An aspartate on a helix of the MerR-like DNA binding protein from Shinella marked the site studied here. Small nonpolar residues surrounded it, and a nearby loop carried more aspartates. The binder was a nanobody. All structures and outcomes below came from computational prediction, and none was measured in an experiment.

Target sequence: MANPSPPSGGCFTVPAWWTKPTFNLSEVSQFLGMPISTVSYWLTLARAAGLEVGDHSGNRTSYSCHTVFALSLLAKLRIRRVRINADVVVAAFGFAGLPGPRPVPCNGDWVVFDDDASLTVPAWLCWTAVRAWATKTHGTAHA

Starting nanobody: DVQLVESGGGLVQPGGSLRLSCAASESIYGILKIAWYRQGPGEQRELVAVISVALRITYADSVKGRFTISRDNAKNMVYLLMSNLRPEDTAVYYCNRLDQEPWGQGTQVTVSS

Predicted structure:
């Protein structure tokens, strides 16, 4: 039996902890399967574009699942050898609902156009993977 | 899906100015590049200007220095400010995600004395 399809015509209900800064860069890098330097560079591009990402507390920075979801979209593009520049970072974060008033993941694919090419990112699968990962890490006690 | 609706066209004298608007039905942060195209009578549709989500811009040679494209991601708007208009700028102007179906109805710009 196939996995459940995304909700028709709507977005998933986000968990209460979706925007809570929870994960350090190492955890994010490990989940994404990307080098720390790569993820750090993407975050640098996001900050340079004026996006507020990460919560700085003392000598550490924590990232929300919302940010990890945006980064997971970039990871899918990187695997397909798309060059991740400032435009691509801003587009991924914007699709993910950053810097919008509230992050609301929507079902469906994200279609990225660059000149005469297009790529489809399975954003629904990215969202479900991030949610499943975060739930396993934190369990119900962290909800 | 995102719908892009053009407006702001009209009749203007040579040397005049006009600002076209492109309103999106949803967030345009997820759209890497948006462009203005134009199609004159009996002509092929041609690219006029491109603006990326990070506000990087490219213009066709025929409009450089006269047209200004801008993009307000927060308001889901793209604009084309046309200055020093010429009769050859007469066309239906379209806002689009880089030559992708579906196209909007466009907005007519007529430059005539």
């Amino acid at each position: 039996m196939a996995n459940p399809s995304p909700p028709s015509g709507g977005c998933f209900t986000v968990p209460a902890w979706w925007t809570k800064p929870t994960f350090n860069l190492s955890e994010v890098s490990q989940f994404l399967g990307m080098p720390i330097s790569t993820v750090s560079y993407w975050l640098t591009l996001a900050r340079a574009a004026g996006l507020e990402v990460g919560d700085h507390s003392g000598n550490r920075t924590s990232y929300s699942c919302h940010t990890v979801f945006a980064l997971s979209l970039l990871a899918k593009l990187r695997i397909r050898r798309v060059r991740i520049n400032a435009d691509v970072v801003v587009a991924a974060f914007g699709f993910a609902g950053l810097p919008g008033p509230r992050p609301v993941p929507c079902n469906g694919d994200w279609v990225v156009f660059d000149d005469d090419a297009s790529l489809t990112v399975p954003a629904w699968l990215c969202w479900t993977a991030v949610r499943a990962w975060a739930t396993k890490t934190h369990g119900t006690a962290h909800a | 899906d995102v719908q892009l609706v053009e407006s702001g066209g009209g009749l203007v004298q040579p040397g005049g100015s006009l600002r076209l608007s492109c309103a999106a039905s949803e967030s345009i942060y997820g759209i890497l590049k948006i462009a203005w195209y134009r199609q004159g009578p009996g002509e092929q549709r041609e690219l006029v200007a491109v603006i990326s989500v990070a506000l990087r811009i490219t213009y066709a040679d025929s409009v450089k220095g006269r047209f200004t494209i801008s993009r307000d991601n927060a308001k889901n708007m793209v604009y084309l400010l046309m200055s020093n208009l010429r009769p050859e700028d007469t066309a239906v102007y379209y806002c689009n995600r880089l030559d992708q179906e579906p196209w909007g109805q466009g907005t007519q710009v007529t430059v005539s004395s």

Residues are numbered sequentially along each chain, not by an antibody scheme. In the starting model, the binder's CDR2 met target Asp87, CDR1 reached from the helix to target Asp114, and binder Lys33 and Leu98 met target Asp115. Each candidate was compared with the parent sequence, meaning the best design up to that point.

## Candidate 1: S52D

The edit S52D was disfavored by the calculation. Binder Ser52, in CDR2, had hydrogen-bonded to target Asp87, and with aspartate there the nanobody could not be placed reliably. Swapping a hydroxyl donor for a carboxylate probably turned that bond into repulsion.

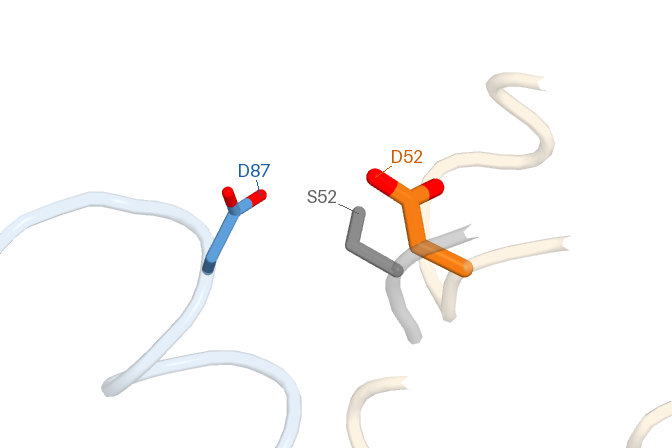
S52D is shown beside target Asp87, with the old side chain gray, the new one orange and target residues blue. Dashes in these pictures mark polar contacts in a single prediction; a bond that most other predictions lack is treated as absent in the text.

## Candidate 2: A54E

A54E, also in CDR2, was strongly disfavored. Binder Ala54 had rested against target Ala86 and Asp87, with its backbone hydrogen-bonded to Asp87. The variant's placement was uncertain, plausibly because glutamate brought bulk and negative charge to a close approach beside an acid.

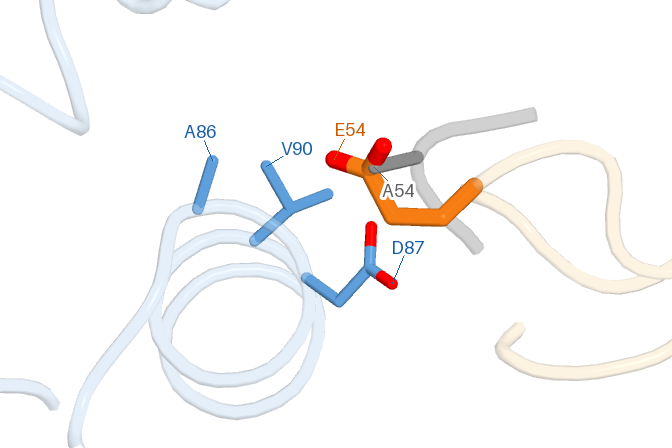
A54E is shown with target Ala86, Asp87 and Val90.

## Candidate 3: Y29L

The calculation disfavored Y29L in CDR1. Binder Tyr29 had lain across target Val90, Gly94 and Pro99, whereas the leucine variant had no dependable binding geometry. Leucine may have covered this nonpolar patch less well in that setting.

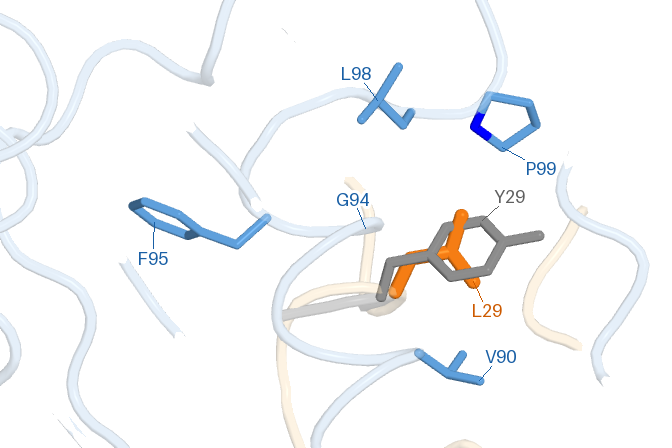
Y29L is shown near target Val90, Gly94 and Pro99.

## Candidate 4: T58E

T58E, at the end of CDR2, was favored and entered the parent sequence. Neither threonine nor glutamate kept a consistent contact with the target, so direct interactions did not explain the gain. In the new model, binder Arg97 formed a salt bridge with target Asp115, and binder Tyr29 lay against target Gly94 alone.

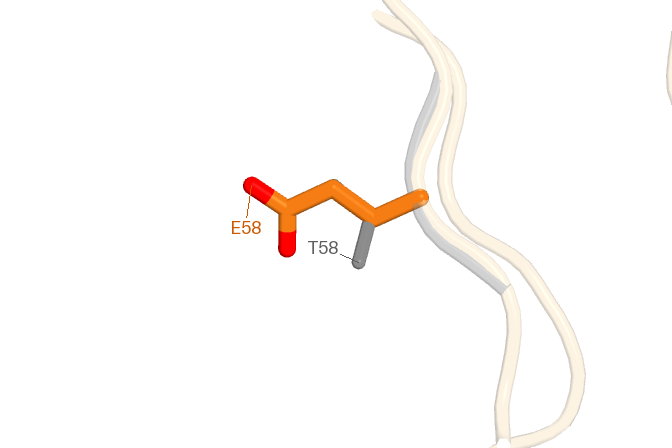
T58E is shown with the old binder laid onto the new pose and no target residue close enough to draw.

## Candidate 5: R97E

R97E was heavily disfavored. Binder Arg97, in CDR3, had leaned on target Asp115 and paired with its charge. With glutamate, no trustworthy complex emerged, as might be expected when a salt bridge gives way to two facing acids.

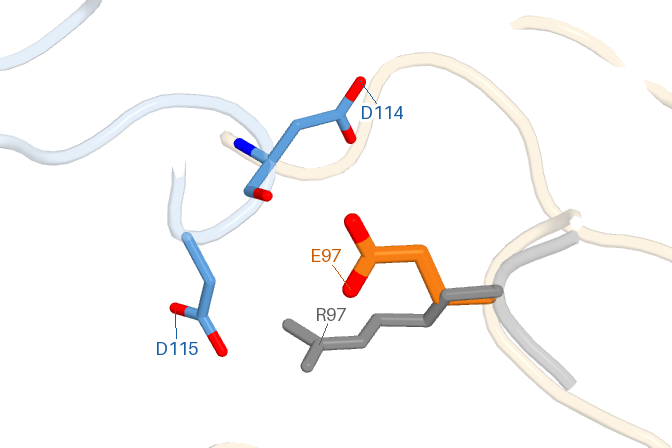
R97E is overlaid on the earlier pose with target Asp114 and Asp115.

## Candidate 6: S52L and R97P

Together, S52L and R97P were strongly disfavored, and the docking became uncertain. Leucine could not replace the binder's hydrogen bond to target Asp87, nor proline its salt bridge to Asp115. Either loss could have been responsible.

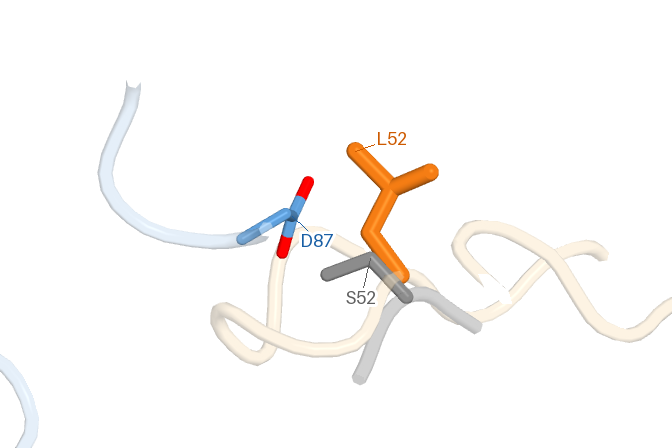
S52L is overlaid on the earlier pose beside target Asp87.

## Candidate 7: Y29F, S52A and R97K

The calculation strongly disfavored Y29F, S52A and R97K, leaving the complex unresolved. These conservative edits removed hydroxyls from the binder residues facing target Gly94 and Asp87, and shortened the cation facing Asp115. Keeping a ring and a positive charge was not enough, though no single edit could be blamed.

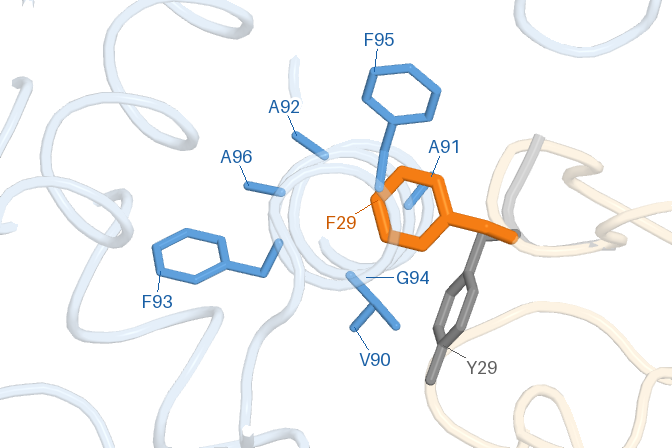
Y29F is overlaid on the earlier pose near target Val90, Gly94 and Phe95.

## Candidate 8: Y29I and S52P

Y29I with S52P was disfavored by a wide margin, with no settled orientation. Isoleucine replaced the ring against target Gly94, while proline removed the hydroxyl bonded to target Asp87. Proline also restricts the backbone and may have distorted CDR2.

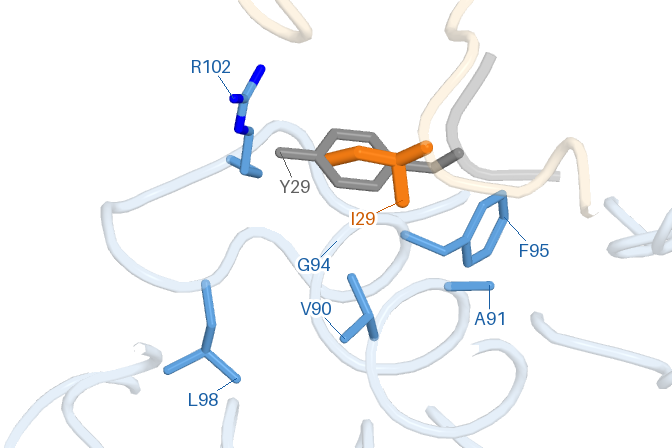
Y29I is overlaid on the earlier pose near target Val90, Ala91 and Gly94.

## Candidate 9: Y29S

On its own, Y29S was strongly disfavored. The binder's tyrosine had covered target Gly94, and the serine variant could not be positioned with confidence. A small polar side chain probably offered too little nonpolar surface to this part of the helix.

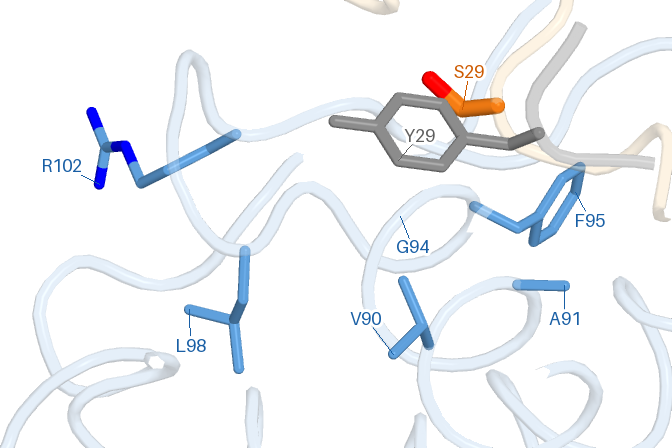
Y29S is shown near target Val90, Gly94 and Phe95.

## Candidate 10: S52M, A54G and R97L

The combination of S52M, A54G and R97L was heavily disfavored and gave no reliable arrangement. Nonpolar side chains replaced the binder's partners for target Asp87 and Asp115, and glycine removed the methyl group beside target Ala86. Their separate effects were unknown.

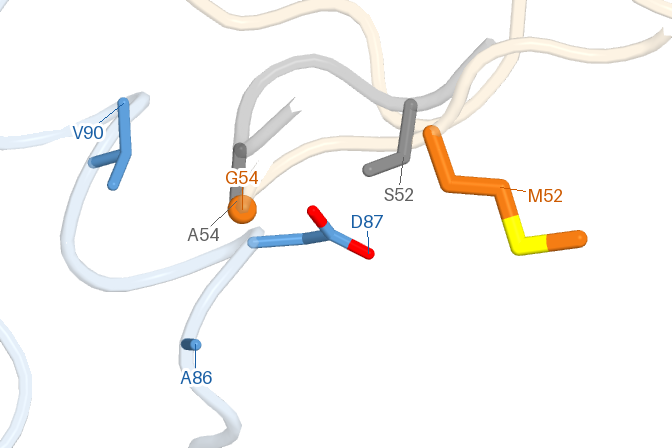
A54G and S52M are overlaid on the earlier pose with target Ala86, Asp87 and Val90.

## Candidate 11: L32I, S52P and A54L

L32I, S52P and A54L were strongly disfavored as a set, and their interface was indeterminate. Binder Leu32, in CDR1, had spanned target Asp87 and Asp114, with a backbone hydrogen bond to the latter. Isoleucine branches nearer the backbone and might have disturbed that fit, but CDR2 also lost its hydroxyl and gained bulk beside Asp87.

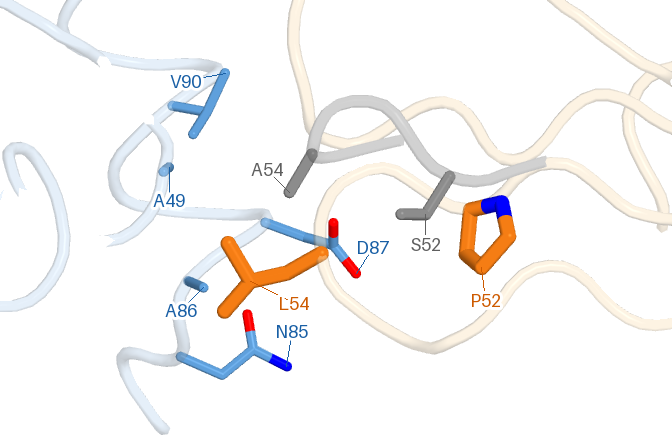
A54L and S52P are overlaid on the earlier pose near target Asn85, Ala86 and Asp87.

## Candidate 12: L32R and R97N

The calculation came down strongly against L32R with R97N, finding no convincing placement. Arginine might seem suited to lie between target Asp87 and Asp114, but it may have been too long for the space leucine had filled. Asparagine meanwhile removed the charge paired with target Asp115.

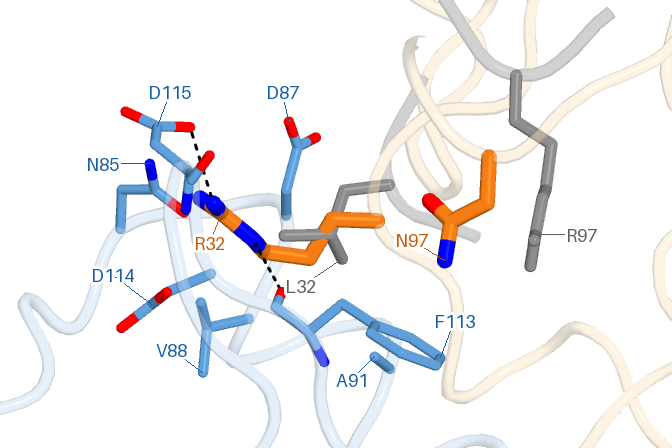
L32R and R97N are shown with target Asp87, Asp114 and Asp115.

## Candidate 13: Y29K, I31P and A54F

Y29K, I31P and A54F were together heavily disfavored, leaving the binding mode in doubt. Lysine brought charge to the position facing target Gly94, and proline constrained CDR1 where binder Ile31 had only grazed target Asp114. Phenylalanine may also have crowded target Ala86 and Asp87.

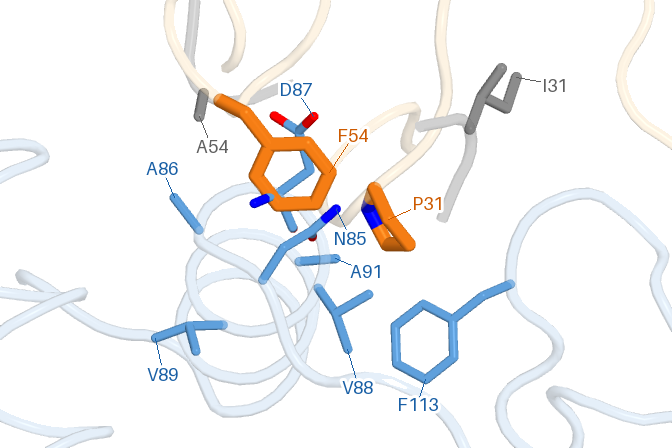
A54F and I31P are overlaid on the earlier pose near target Ala86, Asp87 and Phe113.

## Candidate 14: S52Y and V53Y

The paired edits S52Y and V53Y were strongly disfavored. Binder Ser52 had bonded to target Asp87 and Val53 had rested against it, but the variant lacked a credible fit. Two large rings probably could not sit so near the helix, despite their hydroxyls.

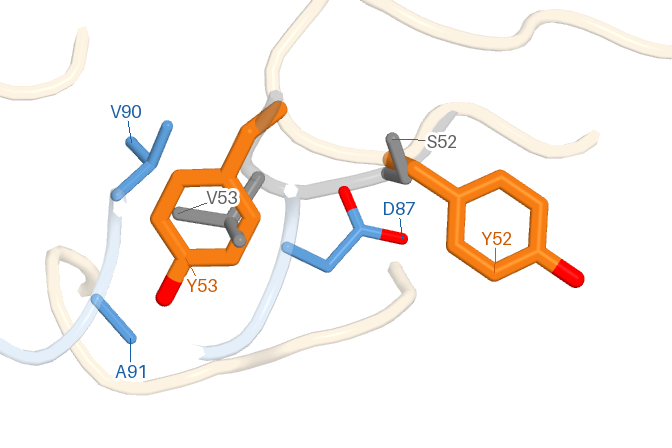
V53Y and S52Y are overlaid on the earlier pose with target Asp87, Val90 and Ala91.

## Candidate 15: Y29V and G30T

The calculation favored Y29V with G30T, and both joined the parent sequence. Binder Val29 kept the contact with target Gly94. Thr30 retained glycine's backbone hydrogen bond to target Asp114, and added contacts with target Phe95 and Phe113 and a hydrogen bond to the backbone of Val112. Elsewhere, binder Ile31 settled against Asp114 and Arg97 bonded to its backbone, while Ala54 lost touch with target Ala86.

Threonine's methyl and hydroxyl plausibly suited a spot offering both aromatic rings and exposed backbone, although neither edit was tried alone.

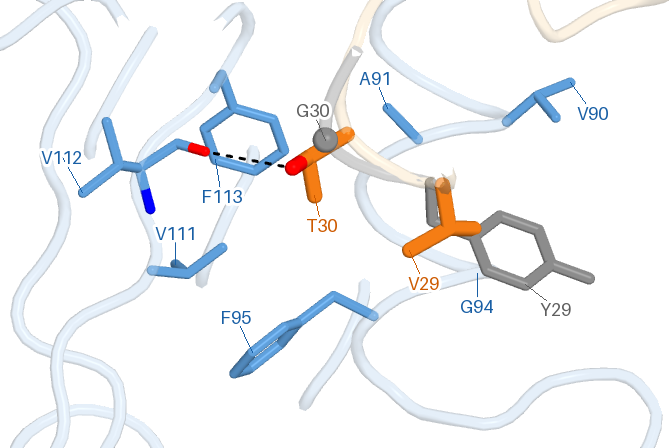
G30T and Y29V are shown with target Gly94, Phe95, Val112 and Phe113.

## Candidate 16: V53S, L98R and Q100R

V53S, L98R and Q100R were strongly favored, and all were carried forward. Binder Ser53 exchanged valine's contacts with target Asp87 and Val90 for a hydrogen bond to the Asp87 backbone, and Ala54 regained target Ala86. In CDR3, Gln100 had held no lasting contact, whereas Arg100 formed a salt bridge with target Asp114 and hydrogen bonds to the backbone of Asp114 and Asp115. Binder position 98 had no persistent partner before or after.

Added positive charge near the acidic loop was a reasonable explanation, but the credit could not be divided among the edits.

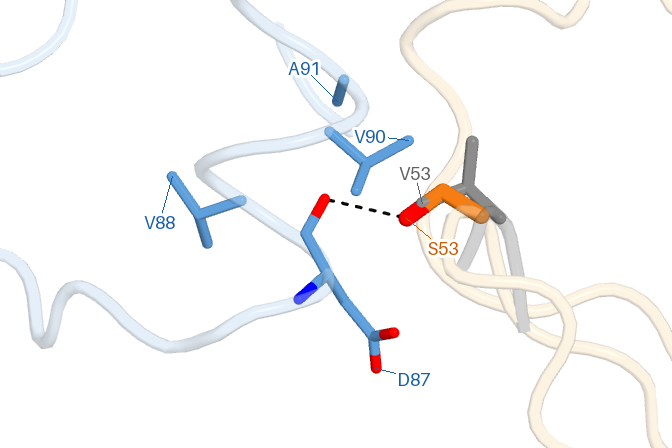
V53S is shown with target Asp87, Val88, Val90 and Ala91.

## Candidate 17: I31D, L32V and R100Y

I31D, L32V and R100Y were disfavored by a large margin, and the model no longer placed the binder reliably. Aspartate put an acid where binder Ile31 had touched target Asp114 and Asp115. Valine shortened the side chain that had reached target Asp87, Val88 and Asp114, and tyrosine removed the salt bridge to Asp114. Any of these could have contributed.

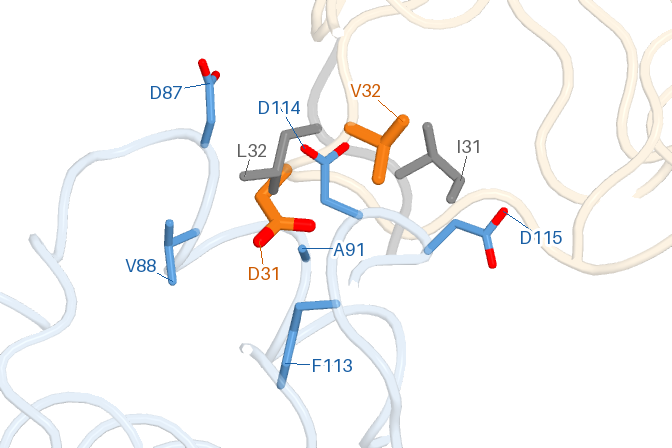
L32V and I31D are overlaid on the earlier pose near target Asp87, Val88, Asp114 and Asp115.

## The final design

Candidate 16 was the best overall, carrying Y29V, G30T, V53S, T58E, L98R and Q100R. It was strongly favored over the start, and its interface was predicted with confidence.

Final sequence: DVQLVESGGGLVQPGGSLRLSCAASESIVTILKIAWYRQGPGEQRELVAVISSALRIEYADSVKGRFTISRDNAKNMVYLLMSNLRPEDTAVYYCNRRDREPWGQGTQVTVSS

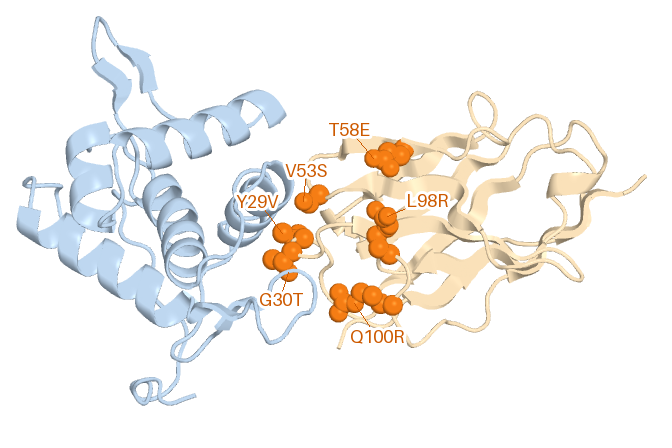
The final complex is shown with the target pale blue, the binder pale orange and side chains that differ from the start as orange spheres.

## What this target wants

At target Asp87, the predictions favored a compact CDR2: serines at binder positions 52 and 53 for hydrogen bonds, and alanine at 54 for a close fit. In CDR1, they favored Val29 against target Gly94 together with Thr30 against Phe95 and Phe113, while nonpolar Ile31 and Leu32 lay along the acidic loop. Arginines at binder positions 97 and 100 supplied the predicted salt bridges to target Asp115 and Asp114. Glu58 was favored for reasons the contacts did not reveal.

The predictions argued against acids facing the target's aspartates, as at binder positions 52, 54 and 97, and against leucine or serine as a lone replacement for Tyr29. Bulky CDR2 residues and prolines in the contacting loops also appeared best avoided, although that evidence came only from combined edits.